# A Nanobody Against a GreA/GreB Factor: Reading the Interface

Target, a transcription elongation factor of the GreA/GreB family from Prosthecobacter (possibly one domain of it): MSKIHYYDRIRLRPLHTTESSEEDDLCIQIVYPQEADAVAGRISSEAPVGQAALHRKEGETITFNAQGQRMRMRIISIEKHGVTA

Starting nanobody, with both chains numbered sequentially rather than by an antibody scheme: EVQLVESGGGLVQPGGSLRLSCAASGGISRSDIVGWFRQAPGKEREFVAAIITGILYIAYADSVKGRFTISADNSKNTAYLQMNSLKPEDTAVYYCAKRDKYGRMDWGQGTLVTVSS

The two are predicted to dock like this:
């Protein structure tokens, strides 16, 4: 499986609740910081989730700290945007 | 169908504070993005703040960073914008917006904030 690169769209599933389902999945695009647009779901590679996800593969679990809370999420799918790593 | 209703706007003196609320009738899920925008008379609508509660990602426009705080309470289906140290330049109609995981945007009707001496 190819790894997450800039401009890929990824689907993330939270793991710290047994009630998690695909309804809780988050779809975001990892971009360079100057291209961030939160309402469009374009998340900076420097944000905690971006740093944790970049270069990871489908099926991997990522952990990051945001707003004082520890987050765990599984990478459910990657939609490649072009350039391979 | 989602309806967003803003409240908490009003008249306040420079340096004052206001707290805006955005009630979402269809709820706010962790996959949703909630944002605040504002539009002053004769100007284009501009981004103010956004939150994605599922990853606790928060973004602010540079002009409000350090003065405004966005939050959300998914159990109450409500998002908030705490506005401190208000300036005349913050005068605008403030709109709540929600983007779901399919990219559909819903907008509220707006609440007026006037900051004046």
């Amino acid at each position: 499986m190819s790894k997450i690169h800039y401009y890929d769209r990824i689907r993330l599933r939270p793991l710290h609740t047994t009630e998690s389902s695909e309804e809780d999945d988050l779809c975001i695009q990892i971009v360079y910081p100057q291209e961030a647009d939160a309402v469009a779901g374009r998340i900076s590679s420097e944000a905690p989730v971006g740093q944790a996800a970049l270069h990871r593969k489908e099926g991997e679990t990522i952990t990051f700290n945001a707003q004082g809370q520890r987050m765990r999420m599984r990478i459910i799918s990657i939609e490649k945007h072009g350039v391979t790593a | 169908e989602v309806q967003l209703v803003e409240s908490g706007g009003g008249l306040v003196q420079p340096g004052g504070s206001l707290r805006l609320s955005c009630a979402a009738s269809g709820g706010i899920s962790r996959s949703d993005i909630v944002g605040w925008f504002r539009q002053a008379p004769g100007k284009e609508r501009e981004f103010v703040a956004a939150i994605i509660t599922g990853i606790l990602y928060i973004a602010y426009a540079d002009s409000v960073k350090g003065r405004f705080t966005i939050s959300a309470d998914n159990s109450k289906n409500t998002a908030y914008l705490q506005m401190n140290s208000l300036k005349p330049e913050d005068t605008a109609v403030y709109y709540c917006a929600k983007r779901d995981k399919y990219g559909r945007m819903d907008w509220g009707q707006g609440t007026l904030v006037t900051v004046s001496s």

The structures and the effects on binding described here are all computed estimates, and none has been tested in the laboratory.

## CDR2 and CDR3 against the 38–40 helix and the 66–71 strands

The first mutant combined Leu56Phe + Arg99His + Met105Val. It was predicted to be strongly deleterious relative to the starting design, which was therefore kept. In that design, Leu56 in CDR2 packed on the target's Ala66, Gln67, Gln69 and Met71. In CDR3, the Arg99 side chain hydrogen-bonded to the backbone of the target's Ala40, and Met105 lay against the target's Val39. With the edits in place, the model could not position the nanobody reliably, so none of these contacts could be counted on. One plausible factor is size, since phenylalanine is bulkier than leucine and valine is smaller than methionine, but the three edits cannot be separated.

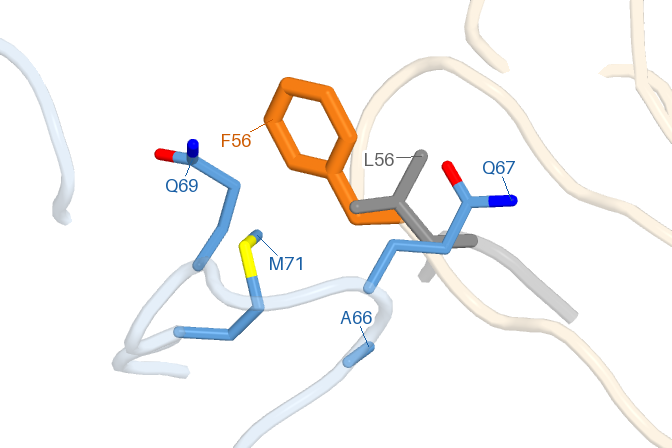
Close-up of Leu56Phe, with the old side chain in gray, the new one in orange and the target's Ala66, Gln67, Gln69 and Met71 in blue. Dashes in these pictures mark polar contacts in a single prediction; the text goes by what most predictions agree on, which may be fewer bonds.

The next mutant carried a single edit, Tyr57His, also in CDR2. It scored above the starting design in silico and became the best design so far. Tyr57 had packed on the target's Ala38, Ile43 and Ala47, while His57 kept only the contact with Ile43. The ring became smaller and more polar, yet fewer contacts accompanied a better score, so the contacts do not explain this gain.

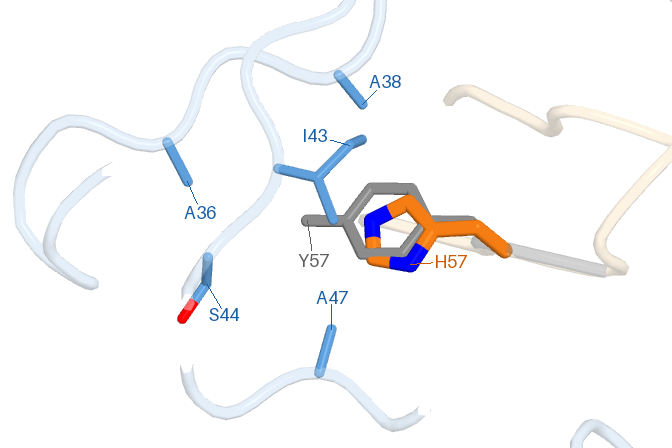
Close-up of Tyr57His, with the target's Ala36, Ala38, Ile43, Ser44 and Ala47.

Arg99Met was then tried alone in CDR3. This mutant ranked lower than the best design so far, and Arg99 was retained. The Arg99 side chain had made a hydrogen bond to the backbone of the target's Val39 and packed on Ala40. Met99 packed on both Val39 and Ala40 but made no hydrogen bond. A likely reading is that the extra nonpolar contact did not make up for the lost polar one, which methionine's side chain is poorly suited to replace.

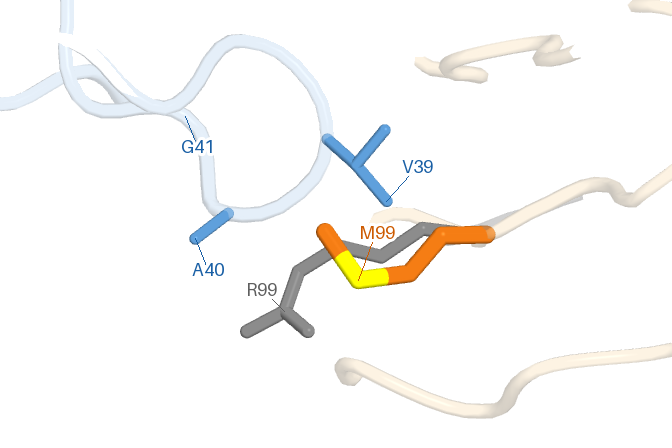
Close-up of Arg99Met, with the target's Val39, Ala40 and Gly41.

## The acidic stretch, residues 22–25, facing CDR1 and CDR3

Arg30Asp + Arg99Phe + Lys101Tyr changed one residue in CDR1 and two in CDR3. The mutant was computed to be highly unfavorable, and none of its edits was carried forward. Before the change, Arg30 formed a salt bridge with the target's Asp24, Arg99 held its place at Val39 and Ala40, and Lys101 made light contact with the target's Glu22, Glu23 and Asp25. Afterwards, no dependable placement remained. Charge offers a reasonable inference: the edits removed three positive side chains and set a negative one near an acidic patch. Which edit did the most harm cannot be told.

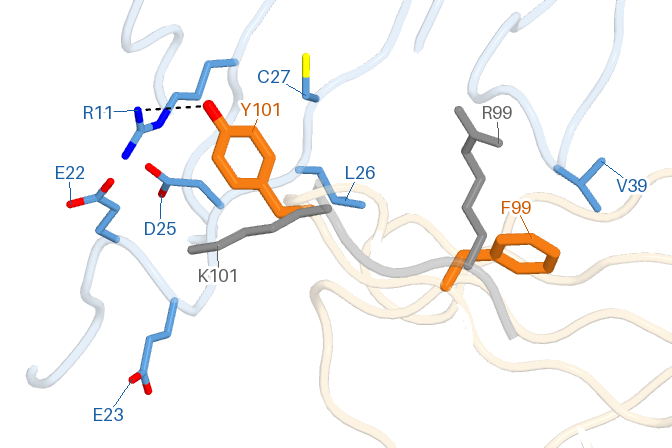
Close-up of Arg99Phe and Lys101Tyr, with the target's Arg11, Glu22, Glu23, Asp25, Leu26, Cys27 and Val39.

Arg30Ser tested the CDR1 position by itself. The edit was predicted to be neutral, and the best design so far kept its arginine. The salt bridge with the target's Asp24 disappeared, leaving Ser30 with only slight contact to Asp24 and Leu26. Since so little changed in the ranking, the salt bridge probably contributed little to the predicted binding.

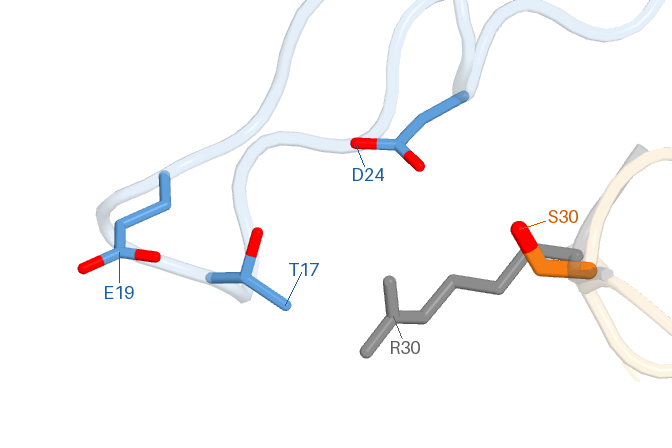
Close-up of Arg30Ser, with the target's Thr17, Glu19 and Asp24.

Arg30Ile + Gly54Ala + Ile58Leu joined one CDR1 edit to two in CDR2. This mutant outperformed the best design so far in silico and replaced it. Ile30 gave up the salt bridge but packed on the target's Pro14 and Asp24. Ala54 added a light contact with Pro14 to those Gly54 already had with Met71 and Met73, and Leu58 stayed on Gln67, as Ile58 had. Nearby, the unchanged Ser31 gained a side-chain hydrogen bond to the backbone of Asp24. A nonpolar side chain suits Pro14, which may have helped, but the gain belongs to the three edits together.

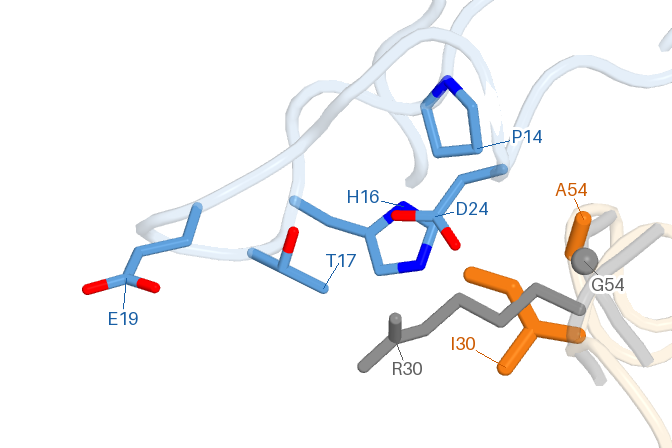
Close-up of Arg30Ile and Gly54Ala, with the target's Pro14, His16, Thr17, Glu19 and Asp24.

## The CDR2 residues over the strands

Ala50Leu + Ala54Leu + Ile55Leu placed three leucines in CDR2. The mutant was predicted to be markedly deleterious, so the best design so far was unchanged. Ala50 had lightly touched the target's Ala38 and Val39, and Ala54 had done the same with Pro14, Met71 and Met73. Ile55 had packed firmly on Leu26, Val49, Phe64 and Met73. The model no longer gave a trustworthy arrangement. Two of the edits enlarged small alanines, so crowding is a fair suspicion, although the effect of Ile55Leu cannot be isolated.

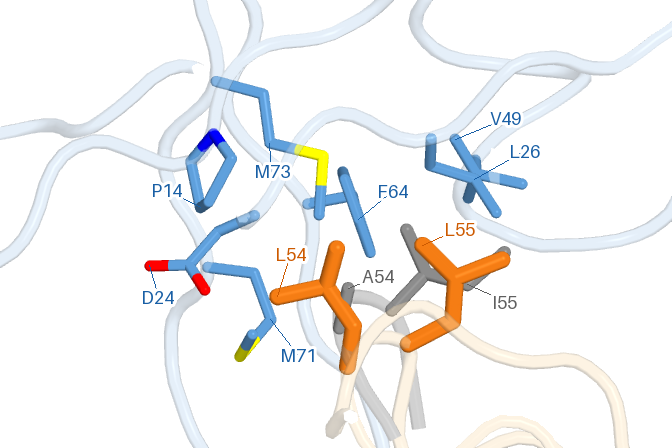
Close-up of Ala54Leu and Ile55Leu, with the target's Pro14, Asp24, Leu26, Val49, Phe64, Met71 and Met73.

Leu58Thr changed one residue at the edge of the same loop. It underperformed the best design so far, and Leu58 remained. Leu58 had packed on the target's Gln67, whereas Thr58 had no lasting contact with the target. The backbone of the binder's Leu56 gained a hydrogen bond to Gln67, but this did not rescue the score. Threonine is smaller and more polar than leucine, which probably cost useful packing.

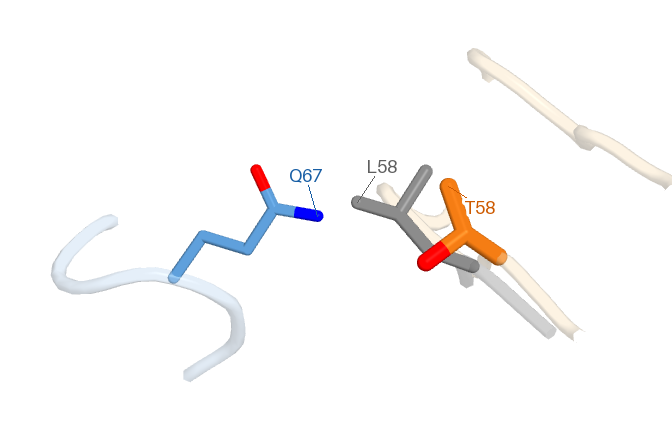
Close-up of Leu58Thr, with the target's Gln67.

## CDR1 between the helix and Pro14

Ile33Phe was a single edit in CDR1. It ranked far below the best design so far and was dropped. Ile33 had packed on the target's Val39, and Phe33 packed on both Ala38 and Val39. The contact list therefore does not account for the loss. The larger aromatic ring may have fitted poorly here, but that is only an inference.

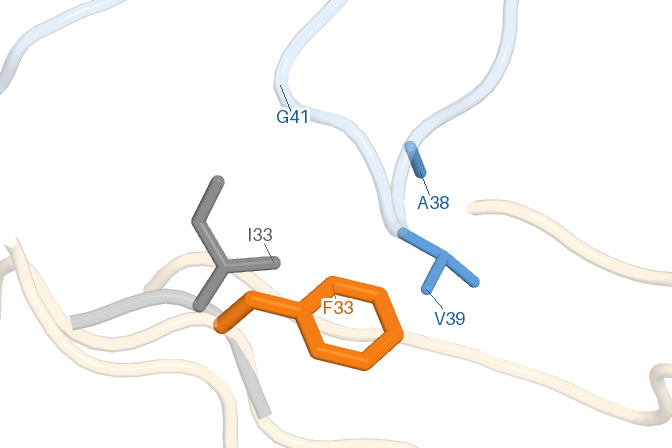
Close-up of Ile33Phe, with the target's Ala38, Val39 and Gly41.

Ile30Arg + Val34Ile + Ala54Gly restored two earlier residues and altered a third. The mutant was computed to be unfavorable, so Ile30, Val34 and Ala54 all stayed. Arg30 regained its salt bridge with the target's Asp24 but lost the packing on Pro14, and Gly54 no longer touched Pro14. Residue 34 had no steady target contact in either form. Elsewhere, Ser31 lost its hydrogen bond to the Asp24 backbone, and Leu56 lost its packing on Met71. The result fits the idea that nonpolar contact with Pro14 is worth more than the salt bridge, though Val34Ile clouds the comparison.

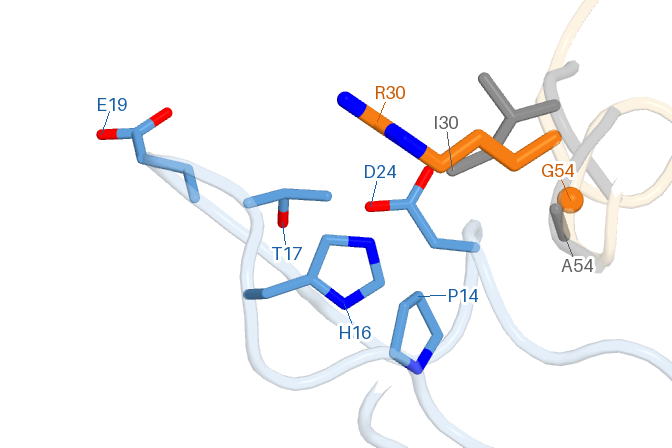
Close-up of Ile30Arg and Ala54Gly, with the target's Pro14, His16, Thr17, Glu19 and Asp24.

## The hydrophobic pocket under Ile52 and Ile55

Ile55Trp was made alone in CDR2. The prediction was strongly deleterious, and Ile55 was kept. Ile55 had packed on four nonpolar target residues, Leu26, Val49, Phe64 and Met73. No reliable position was found for the tryptophan mutant. Tryptophan is also largely nonpolar, so its much greater size is the likelier problem.

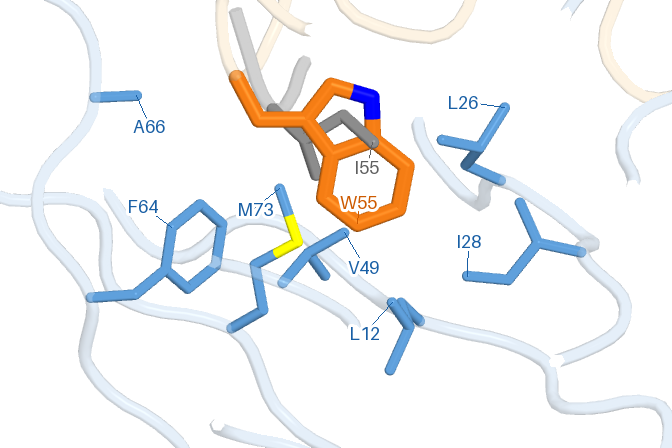
Close-up of Ile55Trp, with the target's Leu12, Leu26, Ile28, Val49, Phe64, Ala66 and Met73.

Ile52Ser altered the neighboring CDR2 contact. This mutant scored far below the best design so far, which kept Ile52. Ile52 had packed on the target's Leu26, and with serine the predicted placement was no longer dependable. A small, polar side chain is a poor substitute for isoleucine against a leucine, which may explain much of the drop.

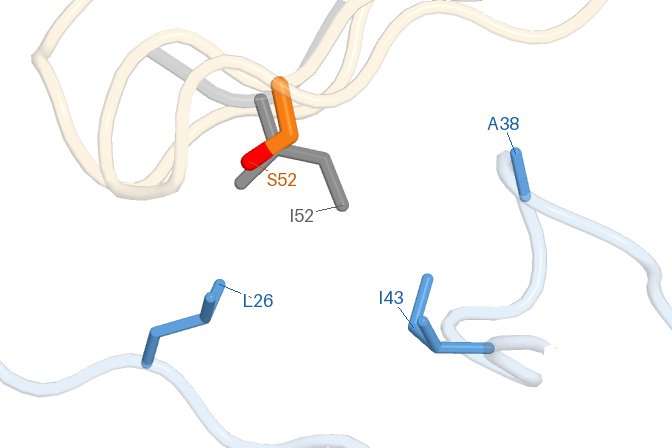
Close-up of Ile52Ser, with the target's Leu26, Ala38 and Ile43.

## CDR1 and CDR3 together around Val39 and Asp24

Ile30Lys + Ile33Leu + Arg99Ile touched both loops. The mutant ranked lower, and the best design so far stood. Lys30 made no steady contact in place of Ile30's packing on the target's Pro14 and Asp24. Leu33 packed on Ala38 instead of Val39, and Ile99 only grazed Val39 where Arg99 had packed on Ala40. The binder's Phe37 and Met105 also lost their packing on Val39, and Ser31 lost its hydrogen bond to the Asp24 backbone. Less nonpolar contact around Val39 is a sensible explanation, but the blame cannot be divided among the edits.

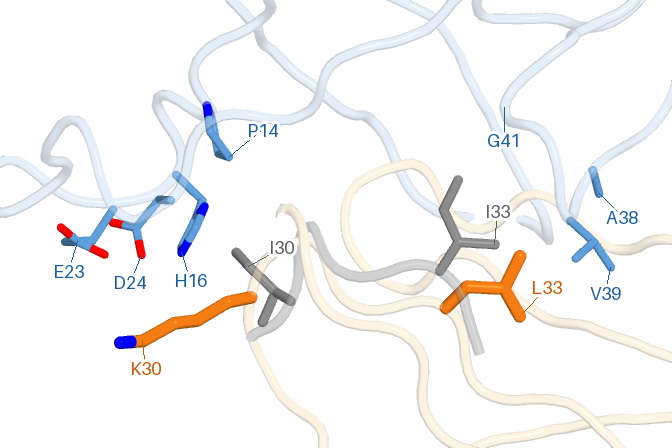
Close-up of Ile30Lys and Ile33Leu, with the target's Pro14, His16, Glu23, Asp24, Ala38, Val39 and Gly41.

Ser31Gly removed a side chain from CDR1. The edit was predicted to be beneficial, and the mutant became the best design so far. Ser31 had hydrogen-bonded to the backbone of the target's Asp24 and packed on that residue. Gly31 made only faint contact with Asp24, Asp25 and Leu26. On paper the interface lost something, so the contacts leave the improvement unexplained.

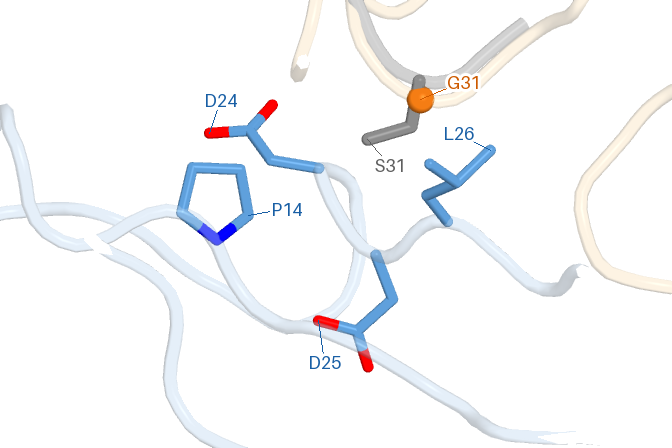
Close-up of Ser31Gly, with the target's Pro14, Asp24, Asp25 and Leu26.

Ile30Leu + Ile33Leu + Tyr102Phe came next, spanning CDR1 and CDR3. The mutant was computed to be unfavorable, and its edits were set aside. Leu30 still packed on the target's Pro14 and Asp24, and its backbone gained a hydrogen bond to Asp24. Gly31 also formed a backbone-to-backbone hydrogen bond with Asp24, and the Arg99 side chain bonded to the Val39 backbone. Against these gains, Leu33 moved its packing from Val39 to Ala38, Arg99 lost its packing on Ala40, and Met105 lost Val39. Residue 102 had no steady contact before or after. The lost packing near Val39 may have outweighed the new hydrogen bonds.

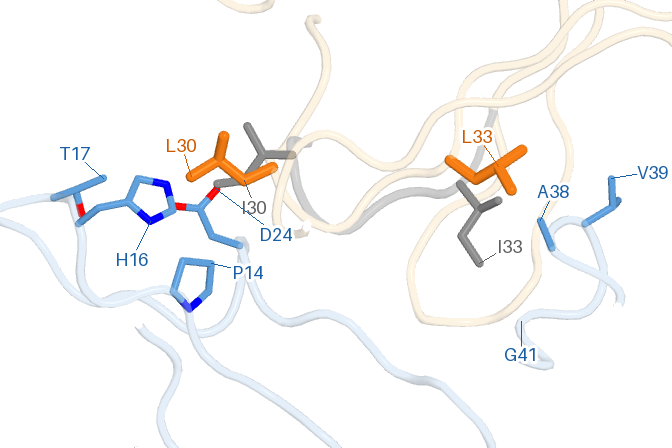
Close-up of Ile30Leu and Ile33Leu, with the target's Pro14, His16, Thr17, Asp24, Ala38, Val39 and Gly41.

Tyr102Phe was then examined alone in CDR3. It was predicted to be neutral, and Tyr102 stayed. Neither ring made steady contact with the target, which fits the flat result. By inference, the preceding mutant's lower rank came mainly from its leucine edits, singly or together.

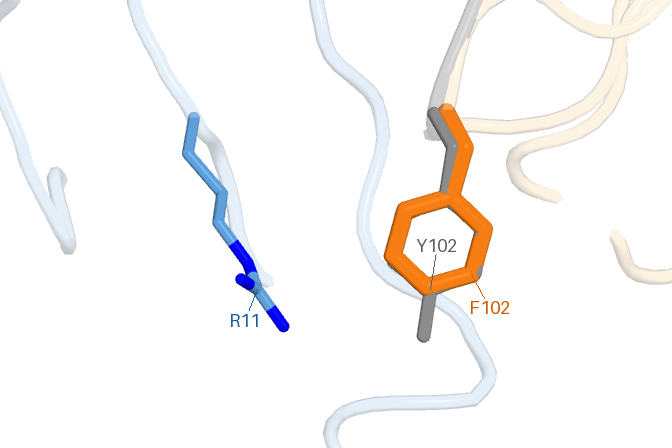
Close-up of Tyr102Phe, with the target's Arg11.

## The whole interface

The overall best was the Ser31Gly mutant, which also carried Arg30Ile, Gly54Ala, Tyr57His and Ile58Leu. It was predicted to rank far above the starting design: EVQLVESGGGLVQPGGSLRLSCAASGGISIGDIVGWFRQAPGKEREFVAAIITAILHLAYADSVKGRFTISADNSKNTAYLQMNSLKPEDTAVYYCAKRDKYGRMDWGQGTLVTVSS

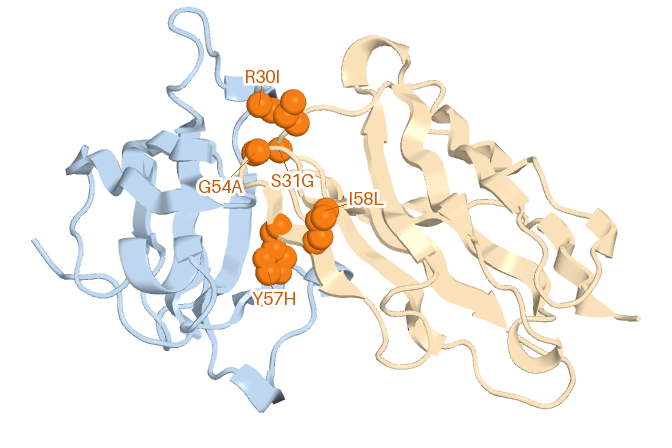
The whole final complex, with the target in pale blue, the binder in pale orange and the side chains that differ from the start as orange spheres.

## What this target wants from a binder

The predictions favor a largely nonpolar interface. In CDR2, they favor isoleucine at 52 and 55, facing the target's Leu26 and the surrounding pocket; serine at 52 and tryptophan at 55 both scored far worse. Leucine at 56 covers Ala66 to Met71, although its replacement was tried only alongside other edits. Leucine at 58 outscored threonine, and histidine at 57 outscored tyrosine for reasons the contacts do not show.

Around the target's Val39, the predictions favor isoleucine at 33, backed by Phe37, Phe47 and Met105. Phenylalanine at 33 did badly, and leucine appeared only in lower-ranked combinations. Near Pro14 and Asp24, isoleucine at 30 and glycine at 31 belong to the best design, but the benefit of Ile30 was never isolated.

In CDR3, arginine at 99 outscored methionine, even though its hydrogen bond is not present in every model. Lys101 faces the acidic stretch and, in the final model, hydrogen-bonds to the backbone of Glu22; its proximity to the target's Arg11 is a possible drawback. What to avoid, on these predictions, is oversized side chains at 33 and 55, polar ones at 52 and 58, and, more tentatively, added negative charge near residues 22 to 25.